Tuning a minibinder against RNA polymerase sigma-70

The target is an RNA polymerase sigma-70 subunit from Pseudomonadota: MPSQSEQEVRKGLPALLPRMWRYSLVLSKKRDIADDLTQSGAERALNKASQYQSGTRLDAWTFSIISSIWKNQLRSDSVRRGQGVQSVDEVELEAVGSDSETNIFGVQVLNLVMKLPSEQKDVVFLVYVEGYSYKEAASVLDIPIGTVMSRLAAGRKKINEAVNATSTTKQGGL

The starting design is a 63-residue minibinder: MSLKENYKLKAERLFKELKENGKNMTQDEKEKILQQLEFVHAVFGPSAFSDEDLEEAFRIVAQ

In silico complex, binder last:
Amino acid sequence: MPSQSEQEVRKGLPALLPRMWRYSLVLSKKRDIADDLTQSGAERALNKASQYQSGTRLDAWTFSIISSIWKNQLRSDSVRRGQGVQSVDEVELEAVGSDSETNIFGVQVLNLVMKLPSEQKDVVFLVYVEGYSYKEAASVLDIPIGTVMSRLAAGRKKINEAVNATSTTKQGGL
Amino acid sequence: MSLKENYKLKAERLFKELKENGKNMTQDEKEKILQQLEFVHAVFGPSAFSDEDLEEAFRIVAQ
């Protein structure tokens, strides 16, 4: 018998898939890995749907699942596919299901976020792309809020450096 | 429009919303706006979102 949690997951998950894919792409930088990670996240969400607490934020729960799977892949045998096989030089992402605040900062900063160190990507994506508060991001990632704040400060600094390098630095060569 | 100009316009809109409707926002809503304004200031500099406006945003959110 499907529980209310299972019914909520089954009903809500399809609308979340584009946002899950966007997160997976930011983490992995590779389209095929992002496809696999999104599929694994969706399958795990369905298999563990009875563990979802009815009435809480489903999107936060699915992002925590994606984060867990990715961390396991990094530890066990992270797959480095060839950078030239199917690289994502320009991210063609669609902000589906986002509110207006998410759209303000989401799509335009994604390329910069993808270049961040691994430990900063998830926090920066959740706060600056998905619009989560510091507290919400800490809960999703199961880390102290002080860690969220320090990683965001480091992420902002690196993004500033990247923005300044693009706007002030001449292209190498001609 | 440049990335910087786009974020500048969005920061101006968010700051106006905070000033005009901050009393009617939850603390969480105000903090989310402040986080975005801090991002624009830190990443694109005071020409995109000024030091003075950031200080005002902090004051609104602290109250």

The site is mostly helical. The binder's first helix lays L3 and Y7 against target residues F105, Q108 and V109. Its second helix runs from the target's Y132, S133, Y134 and E136, past V127 and Y128, to R156, I159, N160 and V163.

All structures and binding effects here come from computer predictions, not measurements. Each round adds mutations to the best design so far, called the template, and is compared with it.

Round 1 tries L3P/Y7I, and the predicted effect is negative. In the template, L3 rests on the target's Q108, and Y7 on its F105 and V109. The variant has no reliable docked position. Proline may disturb the start of the helix, and isoleucine has less reach than tyrosine, so either could be responsible.

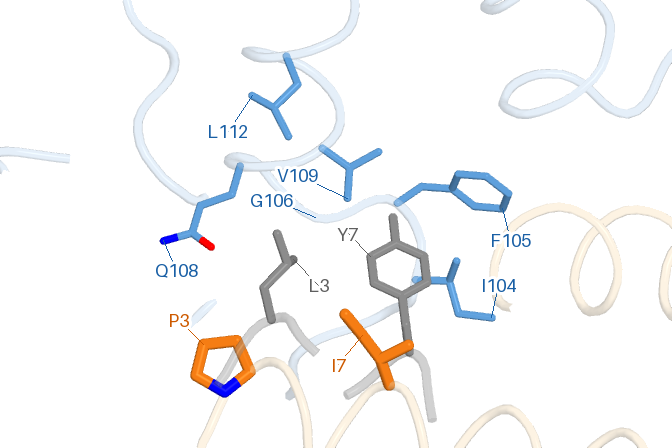
L3P/Y7I near target F105, Q108 and V109, with old side chains in gray, new ones in orange and target residues in blue. Here and below, any dashes link polar atoms that lie close in one sampled model; some don't hold up in repeat predictions, and the text doesn't count them.

In round 2, N6H/D51S comes out ahead in the prediction. N6 had no consistent partner, whereas H6 sits against the target's F105, and the binder's M1 now joins it there. Position 51, in the third helix, makes no lasting target contact before or after. Histidine's flat ring is a plausible match for phenylalanine, though D51S may also contribute. Both mutations enter the template.

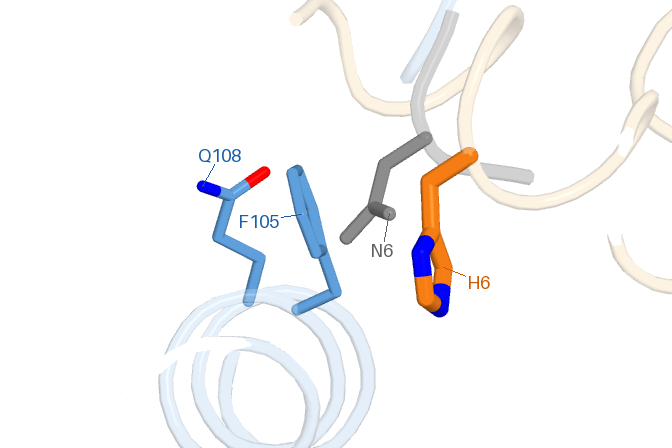
N6H beside target F105 and Q108.

Round 3 brings L3Q/H6M, which is predicted to bind much worse. The template's L3 touches both F105 and Q108 on the target, but glutamine keeps only Q108. M6 still meets target F105 and adds I104, while the binder's M1 loses its contact. Thinner nonpolar cover around F105 may be the cost.

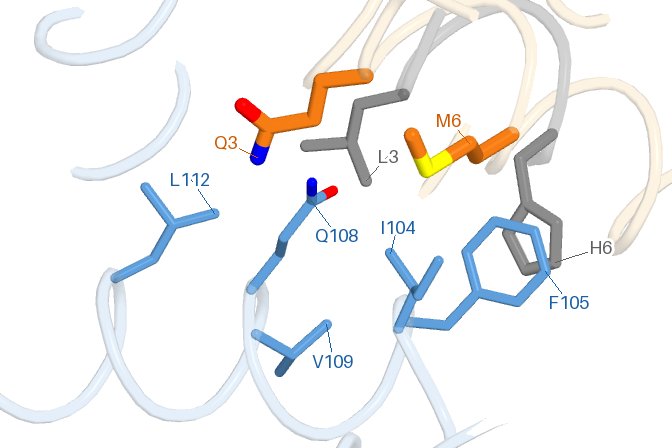
L3Q/H6M with target I104, F105 and Q108.

S2V/A42Q, in round 4, is predicted to destabilize the complex severely. S2 only grazes the target's F105, while A42 lies against its R156. The variant cannot be placed with confidence, but one possibility is that glutamine needs more room than this spot on the second helix offers.

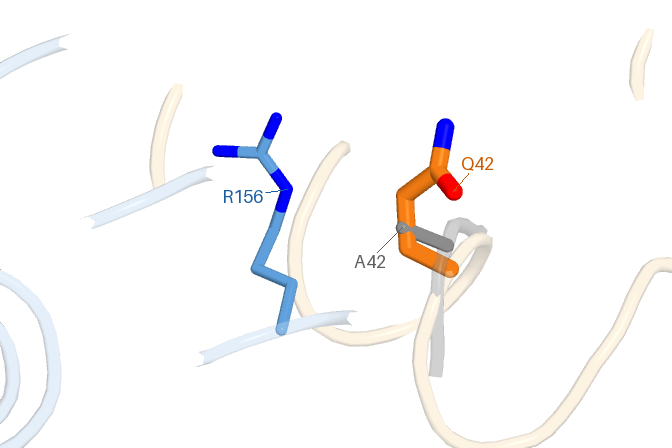
A42Q next to target R156.

For round 5, the mutations are F39V/V43W, and the predicted effect is strongly negative. F39 leans on the target's Y128. V43 nestles against target R156 and I159, with its backbone hydrogen-bonded to N160. No dependable binding arrangement emerges afterward. Shrinking one hydrophobic side chain could leave a gap, while enlarging the other could push the helix away.

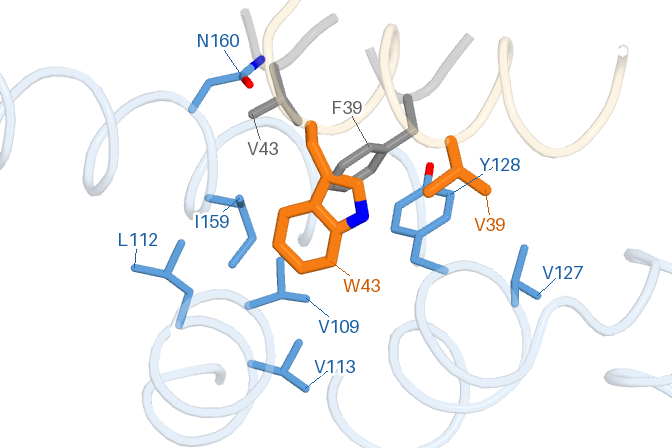
F39V/V43W among target Y128, I159 and N160.

Round 6 tests S2T/F49L, which is predicted to boost binding. Threonine brushes the target's F105 just as serine did, and loop position 49 has no persistent target contact with either side chain. The contacts do not explain the gain. Both mutations carry forward.

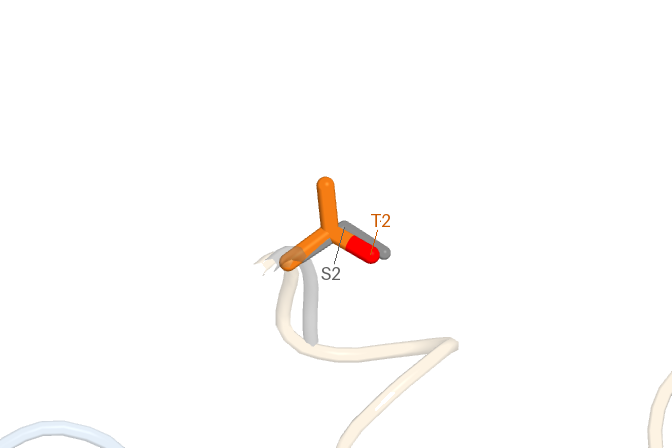
S2T, with no target residue near enough to be drawn.

With Q36Y/E38A in round 7, the design falls far behind in the prediction. In the template, Q36 lightly touches target V127 and Y128, and E38 hydrogen-bonds to target Y134. The variant's position on the target is uncertain. Alanine cannot make that bond and tyrosine may crowd the neighboring space, but the two effects cannot be separated.

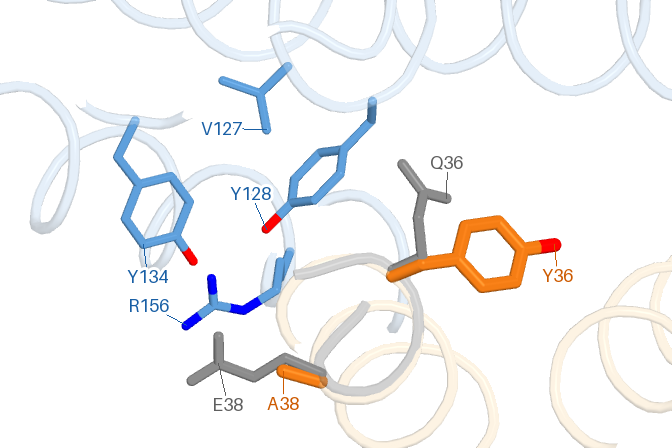
Q36Y/E38A overlaid on the template's pose, near target V127, Y128 and Y134.

Round 8 introduces D28N/A42G, a pair predicted to stabilize the complex. D28 held a negative charge close to the target's negative E136. Neutral N28 just skims that residue and S133, so the likely repulsion is gone. G42 trades alanine's contact with target R156 for a light touch on R156 and N160, perhaps letting the helix settle more easily. Both join the template.

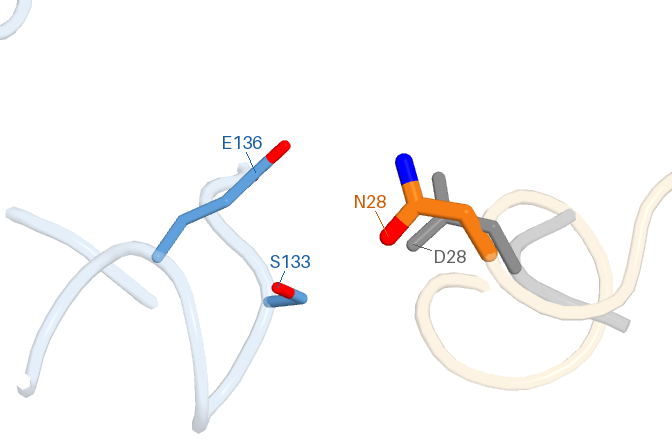
D28N facing target S133 and E136.

Round 9 applies H6N/N28D, and the variant is predicted to bind worse. Both positions return to their starting residues. N6 does touch the target's F105 here, though without a ring, and D28 again puts like charges together at target E136. This fits the readings of rounds 2 and 8, without showing which position matters more.

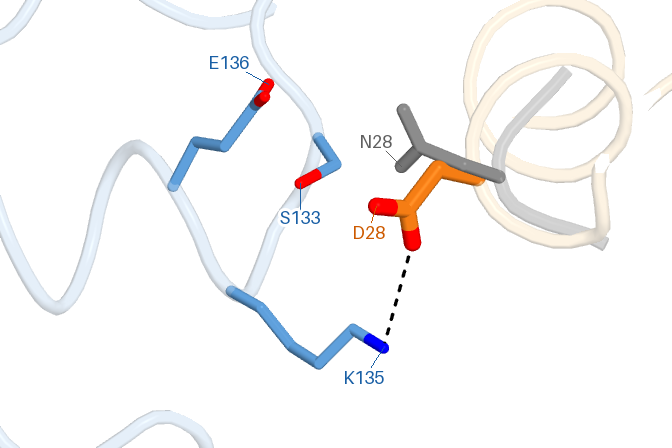
N28D near target S133, K135 and E136.

Q35W/G42D follows in round 10 and is predicted to diminish binding sharply. Q35 fits against target V127, S133 and Y134 and hydrogen-bonds to the backbone of Y132 and Y134. Tryptophan cannot reproduce an amide's bonding pattern, and aspartate adds bulk and charge where G42 had no side chain. A salt bridge to the target's R156 might look tempting, but the prediction finds no convincing complex.

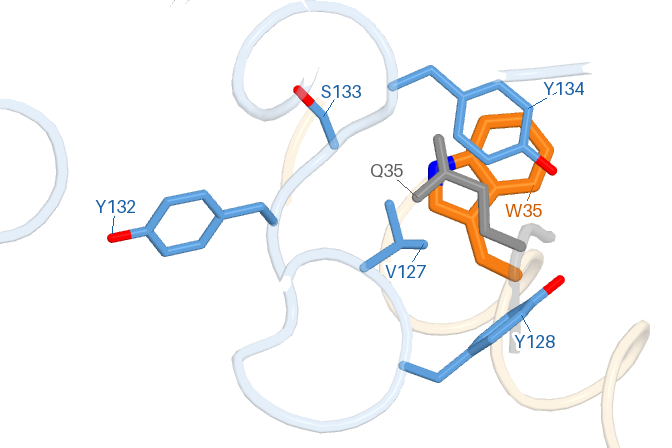
Q35W amid target V127, Y132, S133 and Y134.

In round 11, E38L/F39M has a large negative predicted effect. Leucine cannot keep E38's hydrogen bond to the target's Y134, and flexible methionine replaces the ring that lay on its Y128. The variant does not dock reliably, so these remain suspected causes.

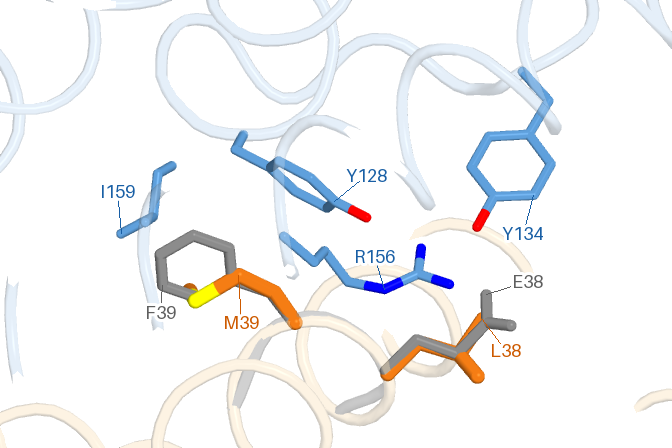
E38L/F39M overlaid on the template's pose, beside target Y128 and Y134.

Round 12 pairs H6W/Q35I, and predicted binding is much worse. W6 stays on the target's F105. I35 contacts target Y128, S133 and Y134, but it loses V127 and both of glutamine's backbone hydrogen bonds. Nonpolar contact seems a poor substitute for those bonds, although tryptophan may carry its own penalty.

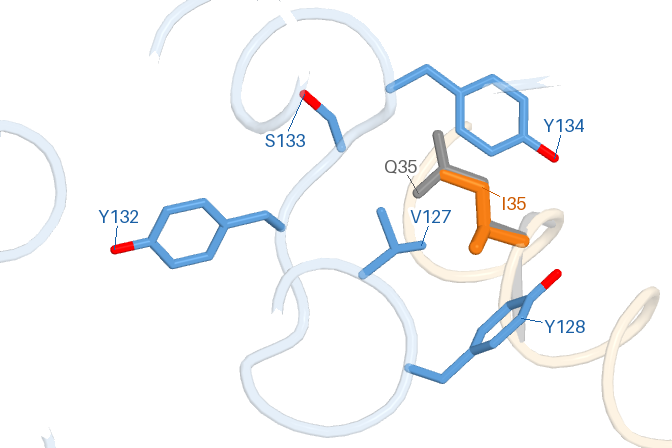
Q35I with target V127, Y128, Y132, S133 and Y134.

Q35I/F39M, in round 13, comes out well behind in the prediction. M39 preserves the contact with the target's Y128, while I35 makes the same contacts as in round 12 and again lacks the hydrogen bonds. Seeing this with two different partner mutations strengthens the suspicion that position 35 needs its amide.

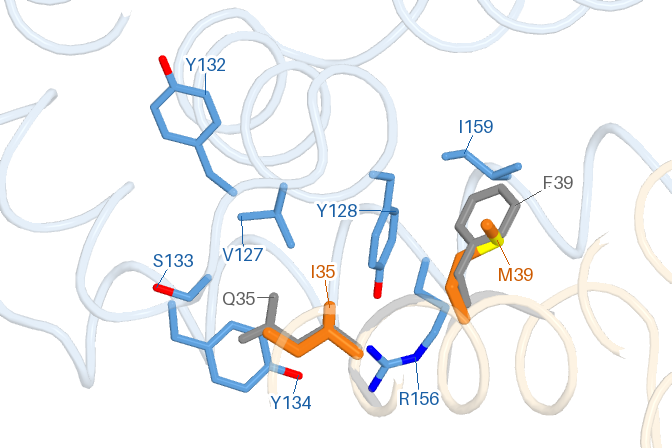
Q35I/F39M near target Y128, Y132, S133 and Y134.

Round 14 uses Q35V/E38Y, which is predicted to destabilize the complex greatly. Both original side chains hydrogen-bond to the target's Y134, Q35 to its backbone. Valine has no polar group to offer, and tyrosine would hold its hydroxyl much farther out than glutamate's carboxylate. No trustworthy placement is found to show what happens instead.

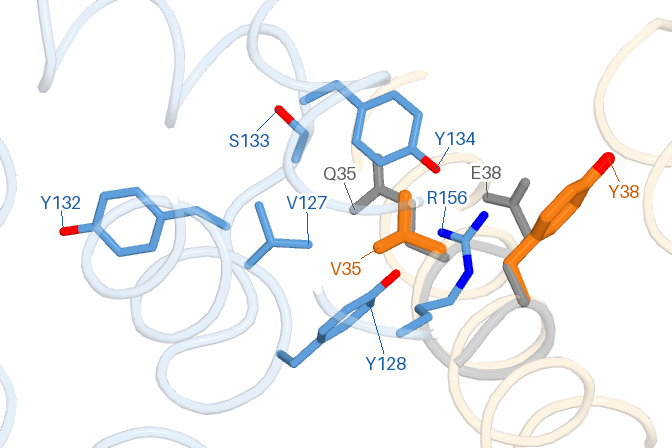
Q35V/E38Y around target Y132, S133, Y134 and R156.

For Q35L/V43Q in round 15, the predicted effect is heavily negative, and the docking is again unresolved. Leucine is close to glutamine in size but cannot bond to the backbone of target Y132 and Y134. Q43 puts a longer, polar group where valine met the target's I159. Each position plausibly receives the wrong chemistry for its surroundings.

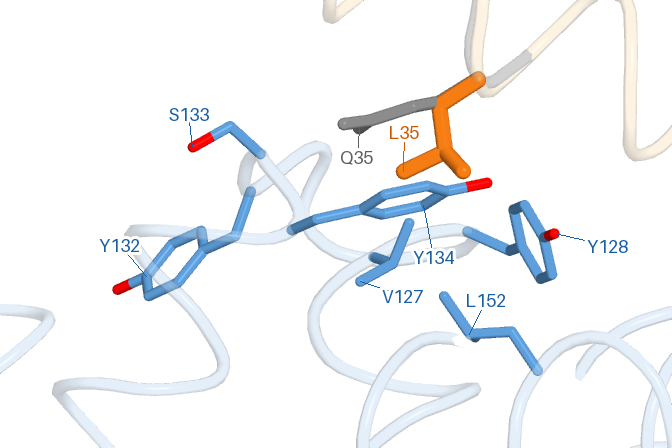
Q35L overlaid on the template's pose, among target V127, Y132, S133 and Y134.

Round 16 tries K32L/E38V, which is predicted to diminish binding. K32 lies along target Y132 and S133 and forms a salt bridge with E136, though it is also near the positive R57. Leucine removes that like-charge pairing but keeps only the S133 contact. V38 touches the target's R156 and gives up the hydrogen bond to Y134. The lost polar interactions appear to outweigh what is gained.

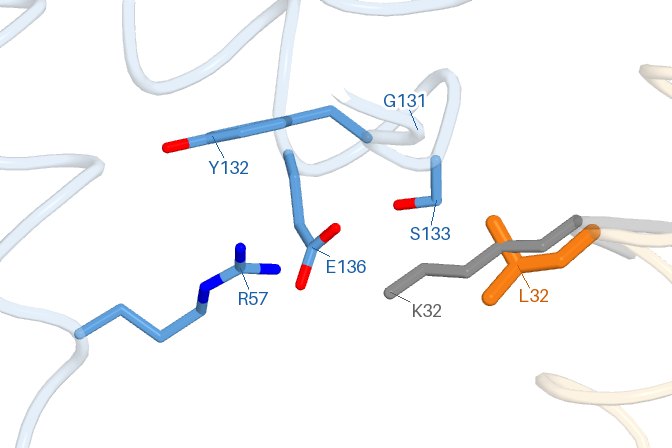
K32L near target R57, Y132, S133 and E136.

The best design overall is the template from round 8, carrying S2T/N6H/D28N/A42G/F49L/D51S. It has a confidently modelled interface and is predicted to bind much better than the start.

Its sequence is: MTLKEHYKLKAERLFKELKENGKNMTQNEKEKILQQLEFVHGVFGPSALSSEDLEEAFRIVAQ

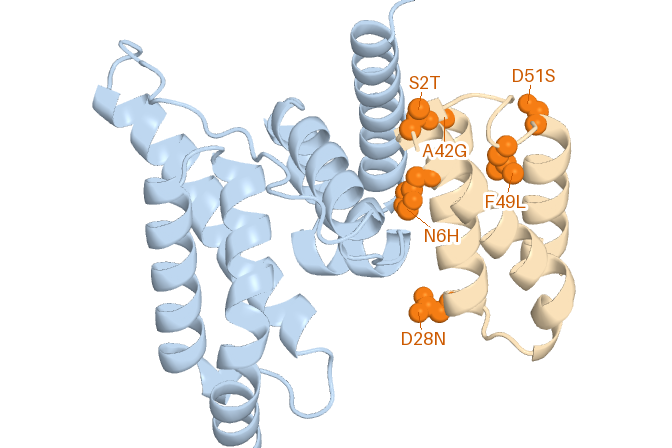
The final complex, with the target in pale blue, the binder in pale orange and side chains that differ from the start as orange spheres.

Since mutations always came in pairs, preferences at single positions are inferences. On the first helix, the predictions favor close cover of the target's F105 by binder M1, L3 and H6, with Y7 on target V109. Histidine is the best-supported choice at position 6, where variants with methionine, tryptophan or asparagine all trail.

On the second helix, the predictions favor polar side chains facing the target's stretch from Y132 to E136. The clearest case is the binder's Q35, whose amide bonds to the target backbone, as every hydrophobic replacement belongs to a variant predicted to bind much worse. Binder E38 bonds to target Y134, Q36 to the backbone of V127, and K32 pairs with E136, beside which a neutral residue is preferred at position 28. Farther along, the favored side chains are hydrophobic and well fitted: F39 on target Y128, V43 on R156 and I159, and F44 on V163, with position 42 kept very small.

The predictions argue against an acid near the target's E136, added bulk at binder positions 42 and 43, and trading the central hydrogen bonds for nonpolar contact.